Engineer: A tryptophan stands out on one strand of this site. The target is a cyclophilin TM1367-like domain-containing protein from Nitrospirota, and the binder is a 64-residue miniprotein.

The target sequence is MTAPAKRIRIIIGGVRLEAELRKTKTADEVYAALPVTAAISTWGEEFYFPISGVRDYRETATTQVKVGDIAFWGAGKVLAIFFGRTPMSVGIDPVPADRVNIIGTIIGDATKLRQVMDVATIQLEPV

The starting binder is QITVTLRLIERVRRGRRTYLYYELEGSNGRTRVVEFQEPTSEINRRLNRIGLRKLVKQFRRELQ

This is the structural model for those sequences.
């Protein structure tokens, strides 16, 4: 039996979602940096925002992500949340601009984030 | 060998954000339009640069 994965809460306007973090060093550093309040940028149906104090241990370095994934882009020191198609998408799945390190996944329906694309600020906090 | 050119064709404000529309045009006449958030930070500019370079590469590959 392993310890339960850490969970975080994502708050953007009126939308509140939870995510389960992977058991990785990079994900642990993300968790330790919480709470975070940051200005959101968009890239198609992807939010990204800065986070400081996180080292990318590169447990994954992939362009294969799915709706609901949360990833760290070490080169830019940002977290990304994927909730639909990006400009590089061919089908319905998100495609990131660069290789990313997946650190967790939203529990439930991440496409609810479409409702809050005009909101300026994200909050991340430990559950 | 097909070349691809990139051109900013439109700037549109939607809500609190402004979006930039880029046209990728192949030497064979095929086009694709992509949308980016107008950069307001160095991180935005960097991601846009990376994304546009990769989209040009992807589009060229698709045309060949």
């Amino acid at each position: 039996m392993t310890a339960p994965a850490k969970r975080i809460r994502i708050i953007i306007g009126g939308v509140r979602l939870e995510a389960e973090l992977r058991k990785t060093k990079t994900a642990d550093e993300v968790y330790a940096a919480l709470p975070v309040t940051a200005a959101i940028s968009t890239w198609g149906e992807e939010f990204y925002f800065p986070i400081s104090g996180v080292r990318d241990y590169r447990e994954t370095a992939t362009t294969q992500v799915k709706v609901g994934d949360i990833a760290f882009w070490g080169a830019g020191k940002v977290l990304a949340i994927f909730f639909g198609r990006t400009p590089m998408s061919v089908g319905i799945d998100p495609v990131p601009a660069d290789r990313v390190n997946i650190i967790g996944t939203i529990i439930g329906d991440a496409t609810k984030l479409r409702q809050v694309m005009d909101v300026a600020t994200i909050q991340l906090e430990p559950v | 060998q097909i070349t691809v050119t990139l051109r900013l064709i439109e700037r549109v404000r939607r809500g609190r954000r402004t979006y930039l529309y880029y046209e990728l045009e192949g030497s064979n006449g095929r086009t694709r339009v992509v949308e980016f958030q107008e950069p307001t930070s160095e991180i935005n500019r960097r991601l846009n640069r990376i994304g546009l370079r990769k989209l040009v590469k992807q589009f060229r590959r698709e045309l060949q």

How does the binder sit?

Analyst: Every structure and binding outcome here comes from computation, with nothing measured. The binder's helix lies across the target's Tyr48, Trp73, Met88 and Ala97, while its strands reach Thr42, Met117 and that tryptophan, Trp43. Each candidate is compared with the parent sequence, the best design so far.

Engineer: Is binding preserved with glycine 15 to glutamate, phenylalanine 36 to glutamine and arginine 46 to methionine?

Analyst: No, predicted binding is greatly reduced. Binder Gln36 only grazes the target's Trp43, where phenylalanine packed. Met46 keeps the target's Trp73 but loses arginine's hydrogen bond to the Ala75 backbone. Position 15 makes no steady contact either way. Both losses could matter, but their effects cannot be separated.

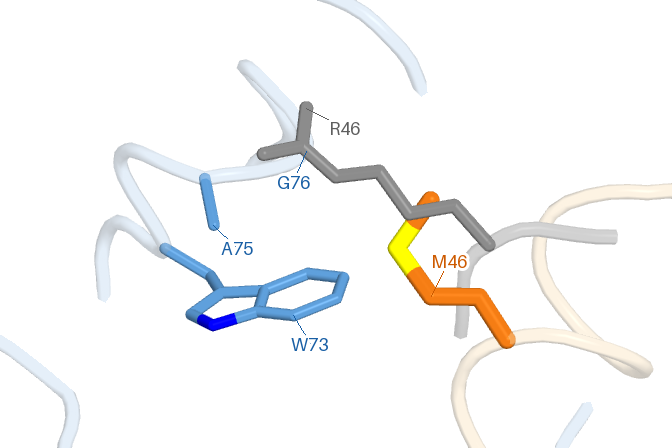
Arginine 46 to methionine near target Trp73 and Ala75, with the old side chain gray, the new one orange and target residues blue. Each close-up shows one of several predicted models, with close polar atoms joined by dashes; the description keeps to bonds found in a majority of the models.

Engineer: Does arginine 17 to tyrosine weaken binding?

Analyst: Yes, the prediction is that it does. From its strand, binder Arg17 hydrogen-bonds to the backbone of the target's Ile40, Met117 and Val119. Tyrosine merely brushes this patch, probably because a rigid ring with a hydroxyl cannot replace arginine's flexible fan of hydrogen-bond donors.

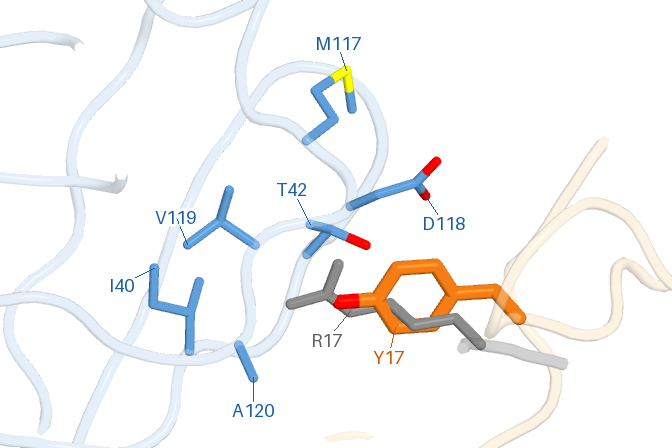
Arginine 17 to tyrosine near target Ile40, Met117 and Val119.

Engineer: What would you expect phenylalanine 36 to methionine to do?

Analyst: Probably weaken binding. This binder strand position gives up the target's Trp43 and rests on Pro87 instead. Methionine is still hydrophobic, so the missing feature may be the broad, flat ring.

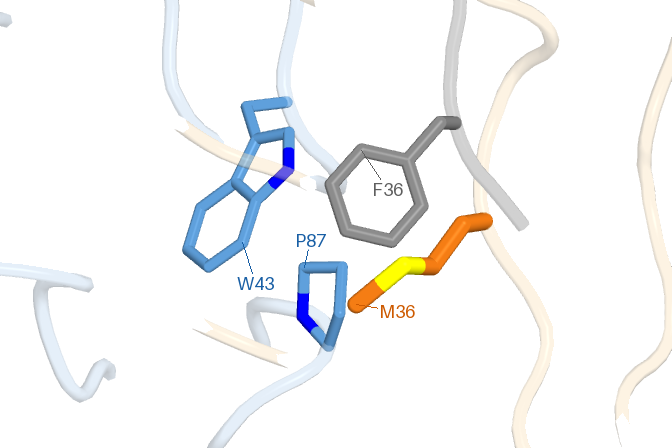
Phenylalanine 36 to methionine near target Trp43 and Pro87.

Engineer: Can phenylalanine 36 to threonine be regarded as beneficial?

Analyst: No, it is predicted to be highly detrimental. Threonine still packs against the target's Trp43, so touching that residue seems insufficient. A small, partly polar side chain may leave space unfilled, and binder Arg46 also loses its bond to the target's Ala75 backbone.

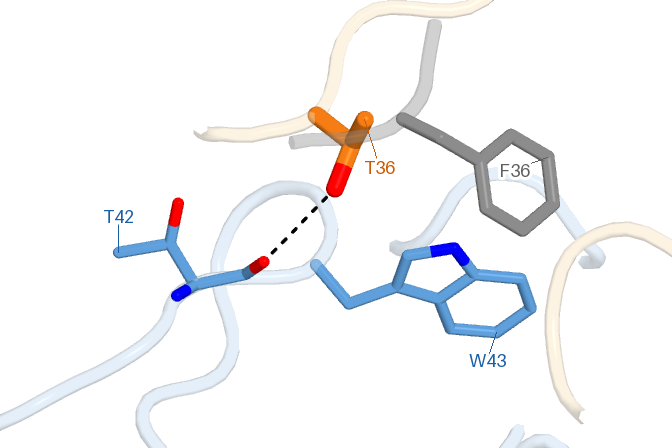
Phenylalanine 36 to threonine near target Thr42 and Trp43.

Engineer: Does asparagine 44 to leucine cost us anything?

Analyst: Yes, much of the predicted binding is lost. On the binder's helix, Asn44 hydrogen-bonds to the target's Ser41 and Tyr48. With leucine, the binder has no reliable placement. Leucine is similar in size but cannot make those side-chain bonds, which suggests this spot needs polarity.

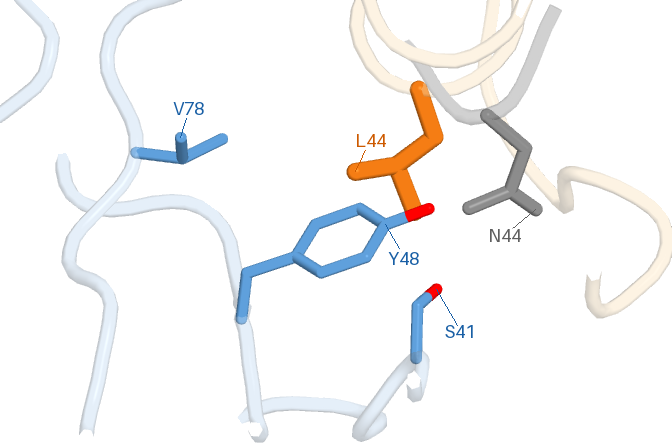
Asparagine 44 to leucine near target Ser41 and Tyr48.

Engineer: Sort serine 41 to aspartate into a bin: stronger binder, weaker binder or no change.

Analyst: Stronger binder, as modelled. The binder's loop serine had no steady contact, whereas aspartate hydrogen-bonds to the target's Ser41 and Tyr48, whose hydroxyls suit a carboxylate. Binder Arg17 also rearranges, forming a salt bridge with the target's Asp118. This candidate becomes the parent sequence.

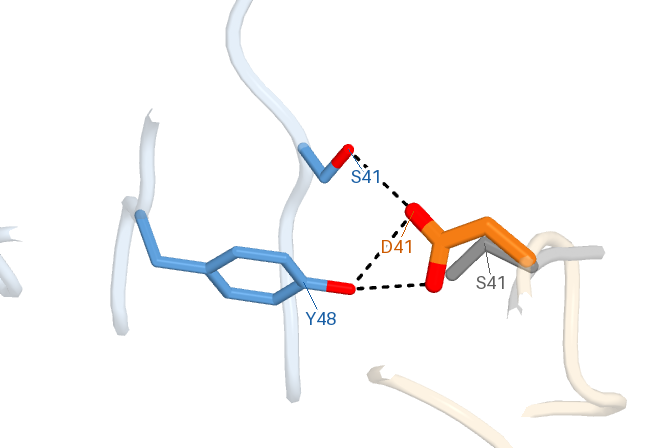
Serine 41 to aspartate near target Ser41 and Tyr48, with the old binder laid onto the new pose.

Engineer: Does binding survive aspartate 41 to tryptophan, asparagine 44 to isoleucine and isoleucine 50 to lysine?

Analyst: No, predicted binding falls sharply, and no dependable pose emerges. The binder loses the polar side chains that bonded to the target's Ser41, Thr42 and Tyr48, and gains a charge where isoleucine packed on the target's Ala97. That echoes leucine at 44, though any of these replacements could contribute.

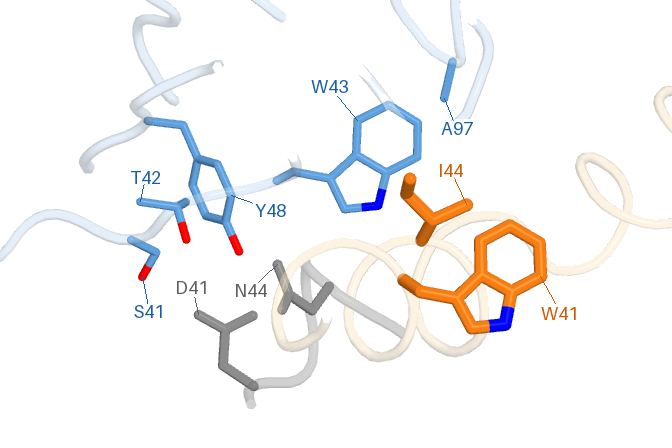
Asparagine 44 to isoleucine and aspartate 41 to tryptophan near target Ser41, Thr42 and Tyr48, with the variant laid onto the earlier design's pose.

Engineer: Is binding weakened by arginine 17 to aspartate?

Analyst: Yes, it is expected to be weaker. Binder Arg17 bonded to the target's Thr42, Met117 backbone and Asp118, while aspartate holds no steady contact. It is probably too short, and its charge is ill-suited to Asp118.

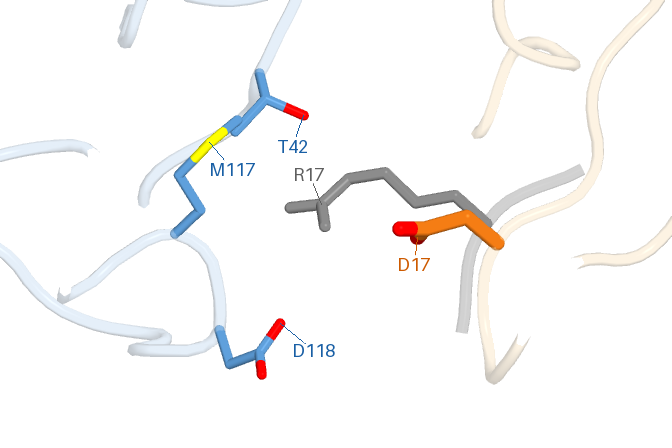
Arginine 17 to aspartate near target Thr42, Met117 and Asp118.

Engineer: What do you expect from arginine 17 to asparagine, arginine 46 to lysine and isoleucine 50 to leucine?

Analyst: Probably much weaker binding. Binder Asn17 scarcely reaches the target's Met117 and Asp118. Lys46 keeps arginine's charge but loses its packing on the target's Trp73 and Ala75, perhaps for lack of a flat end group. Leu50 trades the target's Ala97 for Trp73. No single replacement can be blamed.

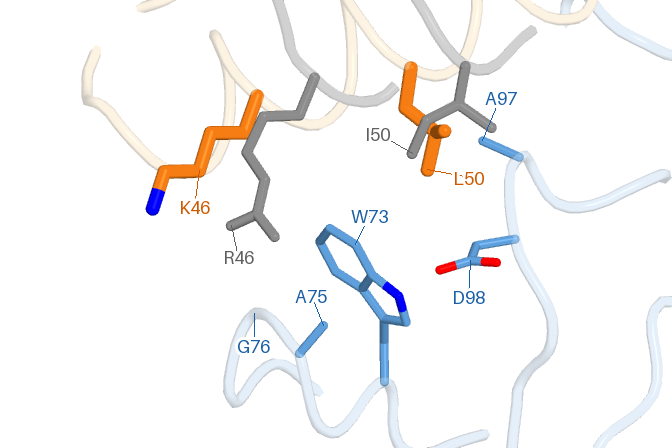
Isoleucine 50 to leucine and arginine 46 to lysine near target Trp73, Ala75 and Ala97.

Engineer: Is it beneficial to combine aspartate 41 to serine, isoleucine 43 to methionine and arginine 46 to aspartate?

Analyst: No, the predictions make it detrimental. Binder positions 41 and 46 lose all steady contact, and the pose shifts. Met43 keeps the target's Tyr48 but exchanges Trp73 for Pro50 and Val78. Undoing the earlier gain at 41 probably explains part of the drop.

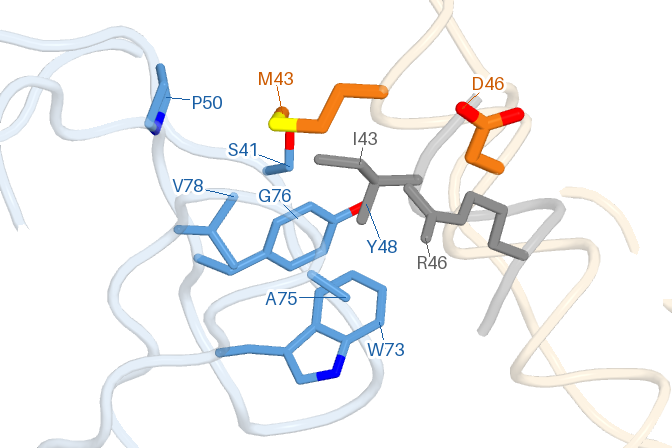
Isoleucine 43 to methionine and arginine 46 to aspartate near target Tyr48, Pro50, Trp73 and Val78.

Engineer: Is there a cost to isoleucine 43 to valine?

Analyst: Yes, some predicted binding is lost. On the binder's helix, Ile43 packs against the target's Tyr48 and Trp73, while valine reaches only Tyr48. Being one carbon smaller apparently leaves this aromatic surface less well covered.

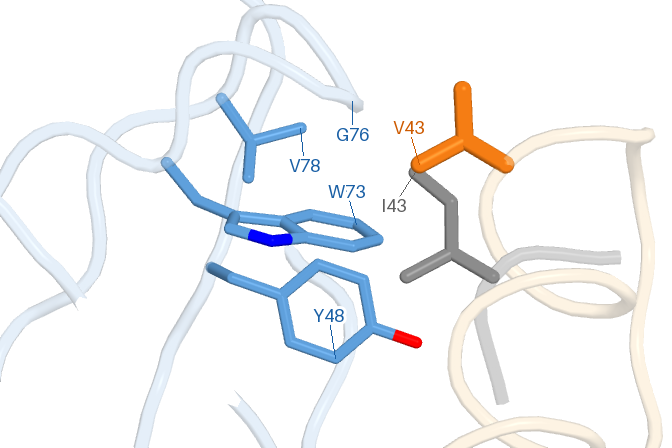
Isoleucine 43 to valine near target Tyr48 and Trp73.

Engineer: Is leucine 47 to glycine stronger, weaker or unchanged?

Analyst: A weaker binder, by prediction. Binder Leu47 nestles among the target's Trp43, Tyr48, Trp73 and Ala97. Glycine hardly meets Tyr48, and the pose shifts. It likely empties a hydrophobic hollow and may also loosen the helix.

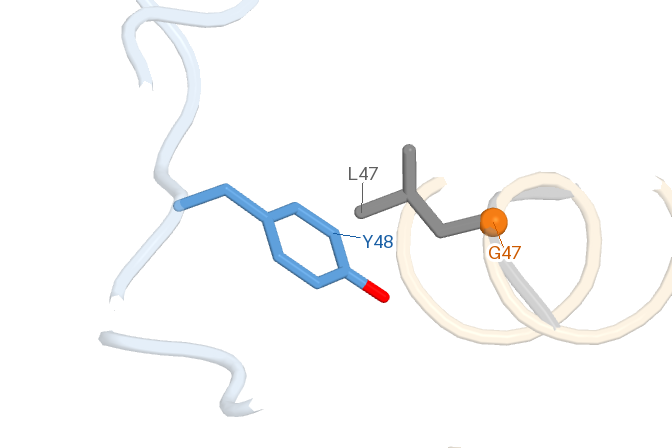
Leucine 47 to glycine near target Tyr48, with the old binder laid onto the new pose.

Engineer: Is binding preserved with glycine 51 to alanine?

Analyst: Preserved and improved, the model predicts. The binder's glycine only skimmed the target's Met88 and Ala97, whereas alanine packs on Trp43 and Met88. Its methyl probably fills a gap and steadies the helix, although binder Phe36 loses contact with the target's Trp43. Ala51 joins Asp41 in the parent sequence.

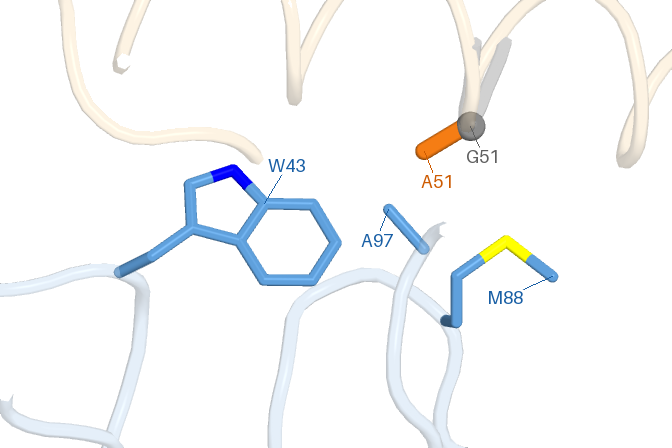
Glycine 51 to alanine near target Trp43, Met88 and Ala97.

Engineer: Does arginine 16 to lysine weaken binding?

Analyst: No, predicted binding looks unaffected. The binder's loop arginine rests against the target's Asp118, and lysine makes only glancing contact while keeping the charge. That packing seems to matter little, and the parent sequence keeps arginine.

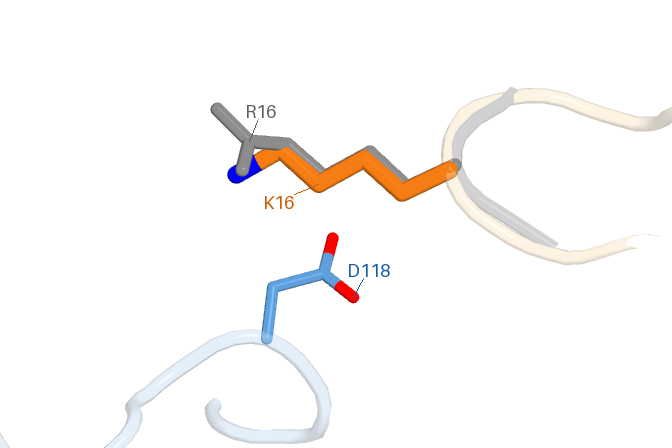
Arginine 16 to lysine near target Asp118.

Engineer: What would you expect serine 27 to threonine, asparagine 44 to glutamine and glutamine 58 to arginine to do?

Analyst: Probably strengthen binding. Binder Gln44 keeps the hydrogen bond to the target's Thr42 backbone, and its own backbone still bonds to Tyr48, while its side chain now packs on that tyrosine instead of bonding to it. Arg58 hydrogen-bonds to the target's Met88 backbone, which glutamine was hardly reaching. Loop position 27 has no steady contact either way. Longer polar side chains may help, but the credit cannot be divided. All three enter the parent sequence.

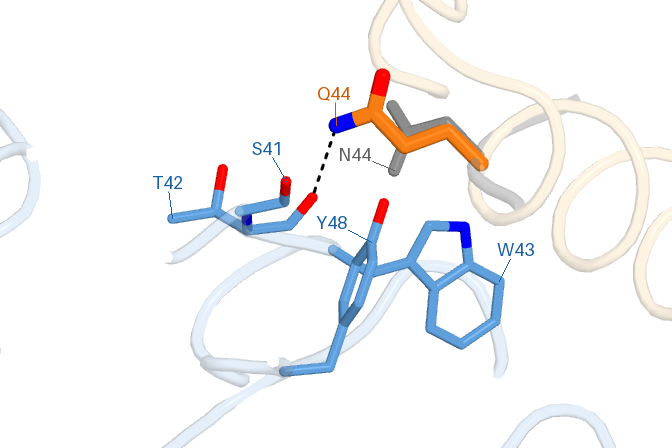
Asparagine 44 to glutamine near target Thr42 and Tyr48.

Engineer: Can glutamate 35 to aspartate, glutamine 37 to arginine and arginine 58 to glutamine be considered beneficial?

Analyst: No, they are predicted to be very detrimental together. Binder position 58 loses its bond to the target's Met88 backbone. Position 37 still bonds to the target's Thr42, and 35 still just skirts Pro87. Binder Arg17 and Arg46 also lose hydrogen bonds, but the contacts do not fully explain so large a drop.

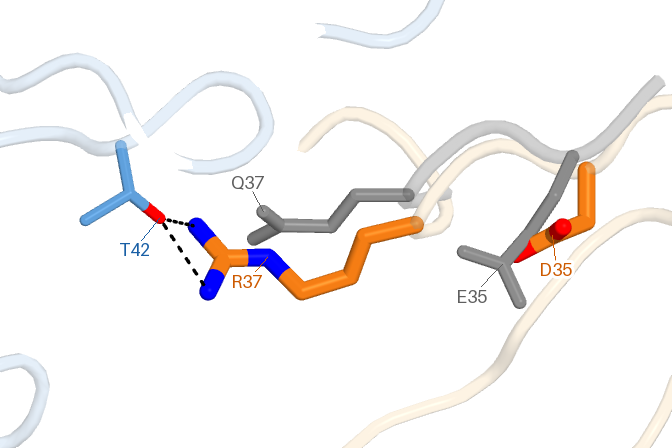
Glutamine 37 to arginine and glutamate 35 to aspartate near target Thr42.

Engineer: Does phenylalanine 36 to arginine cost us anything?

Analyst: Yes, a large loss of binding is predicted. Binder Phe36 now packs on the target's Pro87, and arginine leaves the complex without a trustworthy pose. A charged group probably sits poorly on this nonpolar patch.

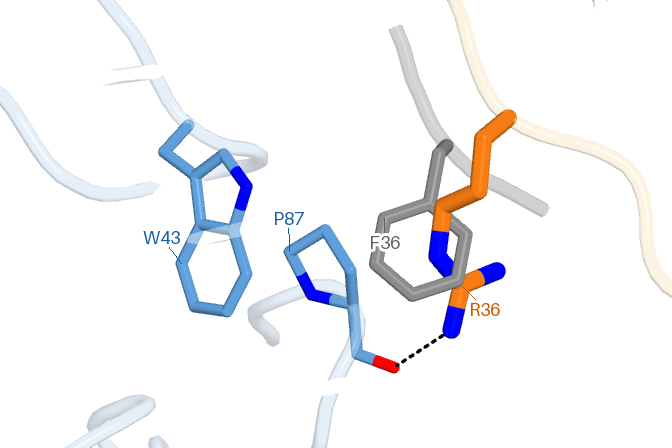
Phenylalanine 36 to arginine near target Trp43 and Pro87.

Engineer: Which design comes out best?

Analyst: The one carrying Thr27, Asp41, Gln44, Ala51 and Arg58. It is predicted to bind far better than the start, with a confidently modelled interface.

Its sequence is QITVTLRLIERVRRGRRTYLYYELEGTNGRTRVVEFQEPTDEIQRRLNRIALRKLVKRFRRELQ

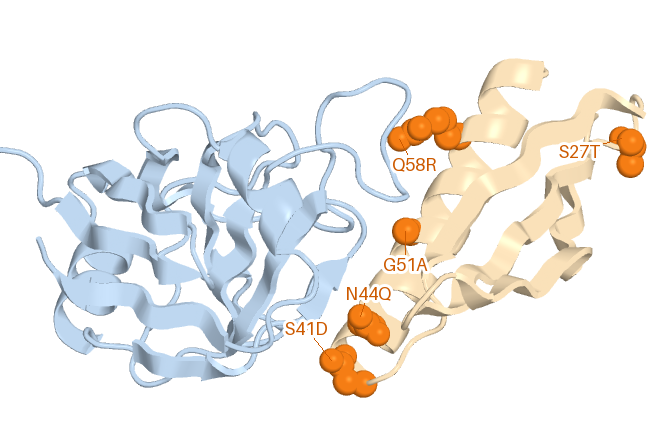
The whole final complex, with the target pale blue, the binder pale orange and side chains that differ from the start as orange spheres.

Engineer: What does this target want from a binder?

Analyst: The predictions favor a hydrophobic helix face with polar edges. Binder Ile43, Leu47, Ile50 and Ala51 cover the target's Trp43, Tyr48, Trp73, Met88 and Ala97, with Phe36 beside them on Pro87. At the edges, they favor binder Asp41 and an amide at 44 facing the target's Ser41, Thr42 and Tyr48, and binder Arg17 facing Met117 and Asp118.

Arginines at binder positions 46 and 58 bond to the target's backbone and look useful, though they were only changed in combinations. Binder Lys54 pairs with the target's Asp98 but was never varied. The predictions argue against shrinking binder positions 43 or 47, putting a hydrophobic residue at 44, or giving up Phe36 or Arg17.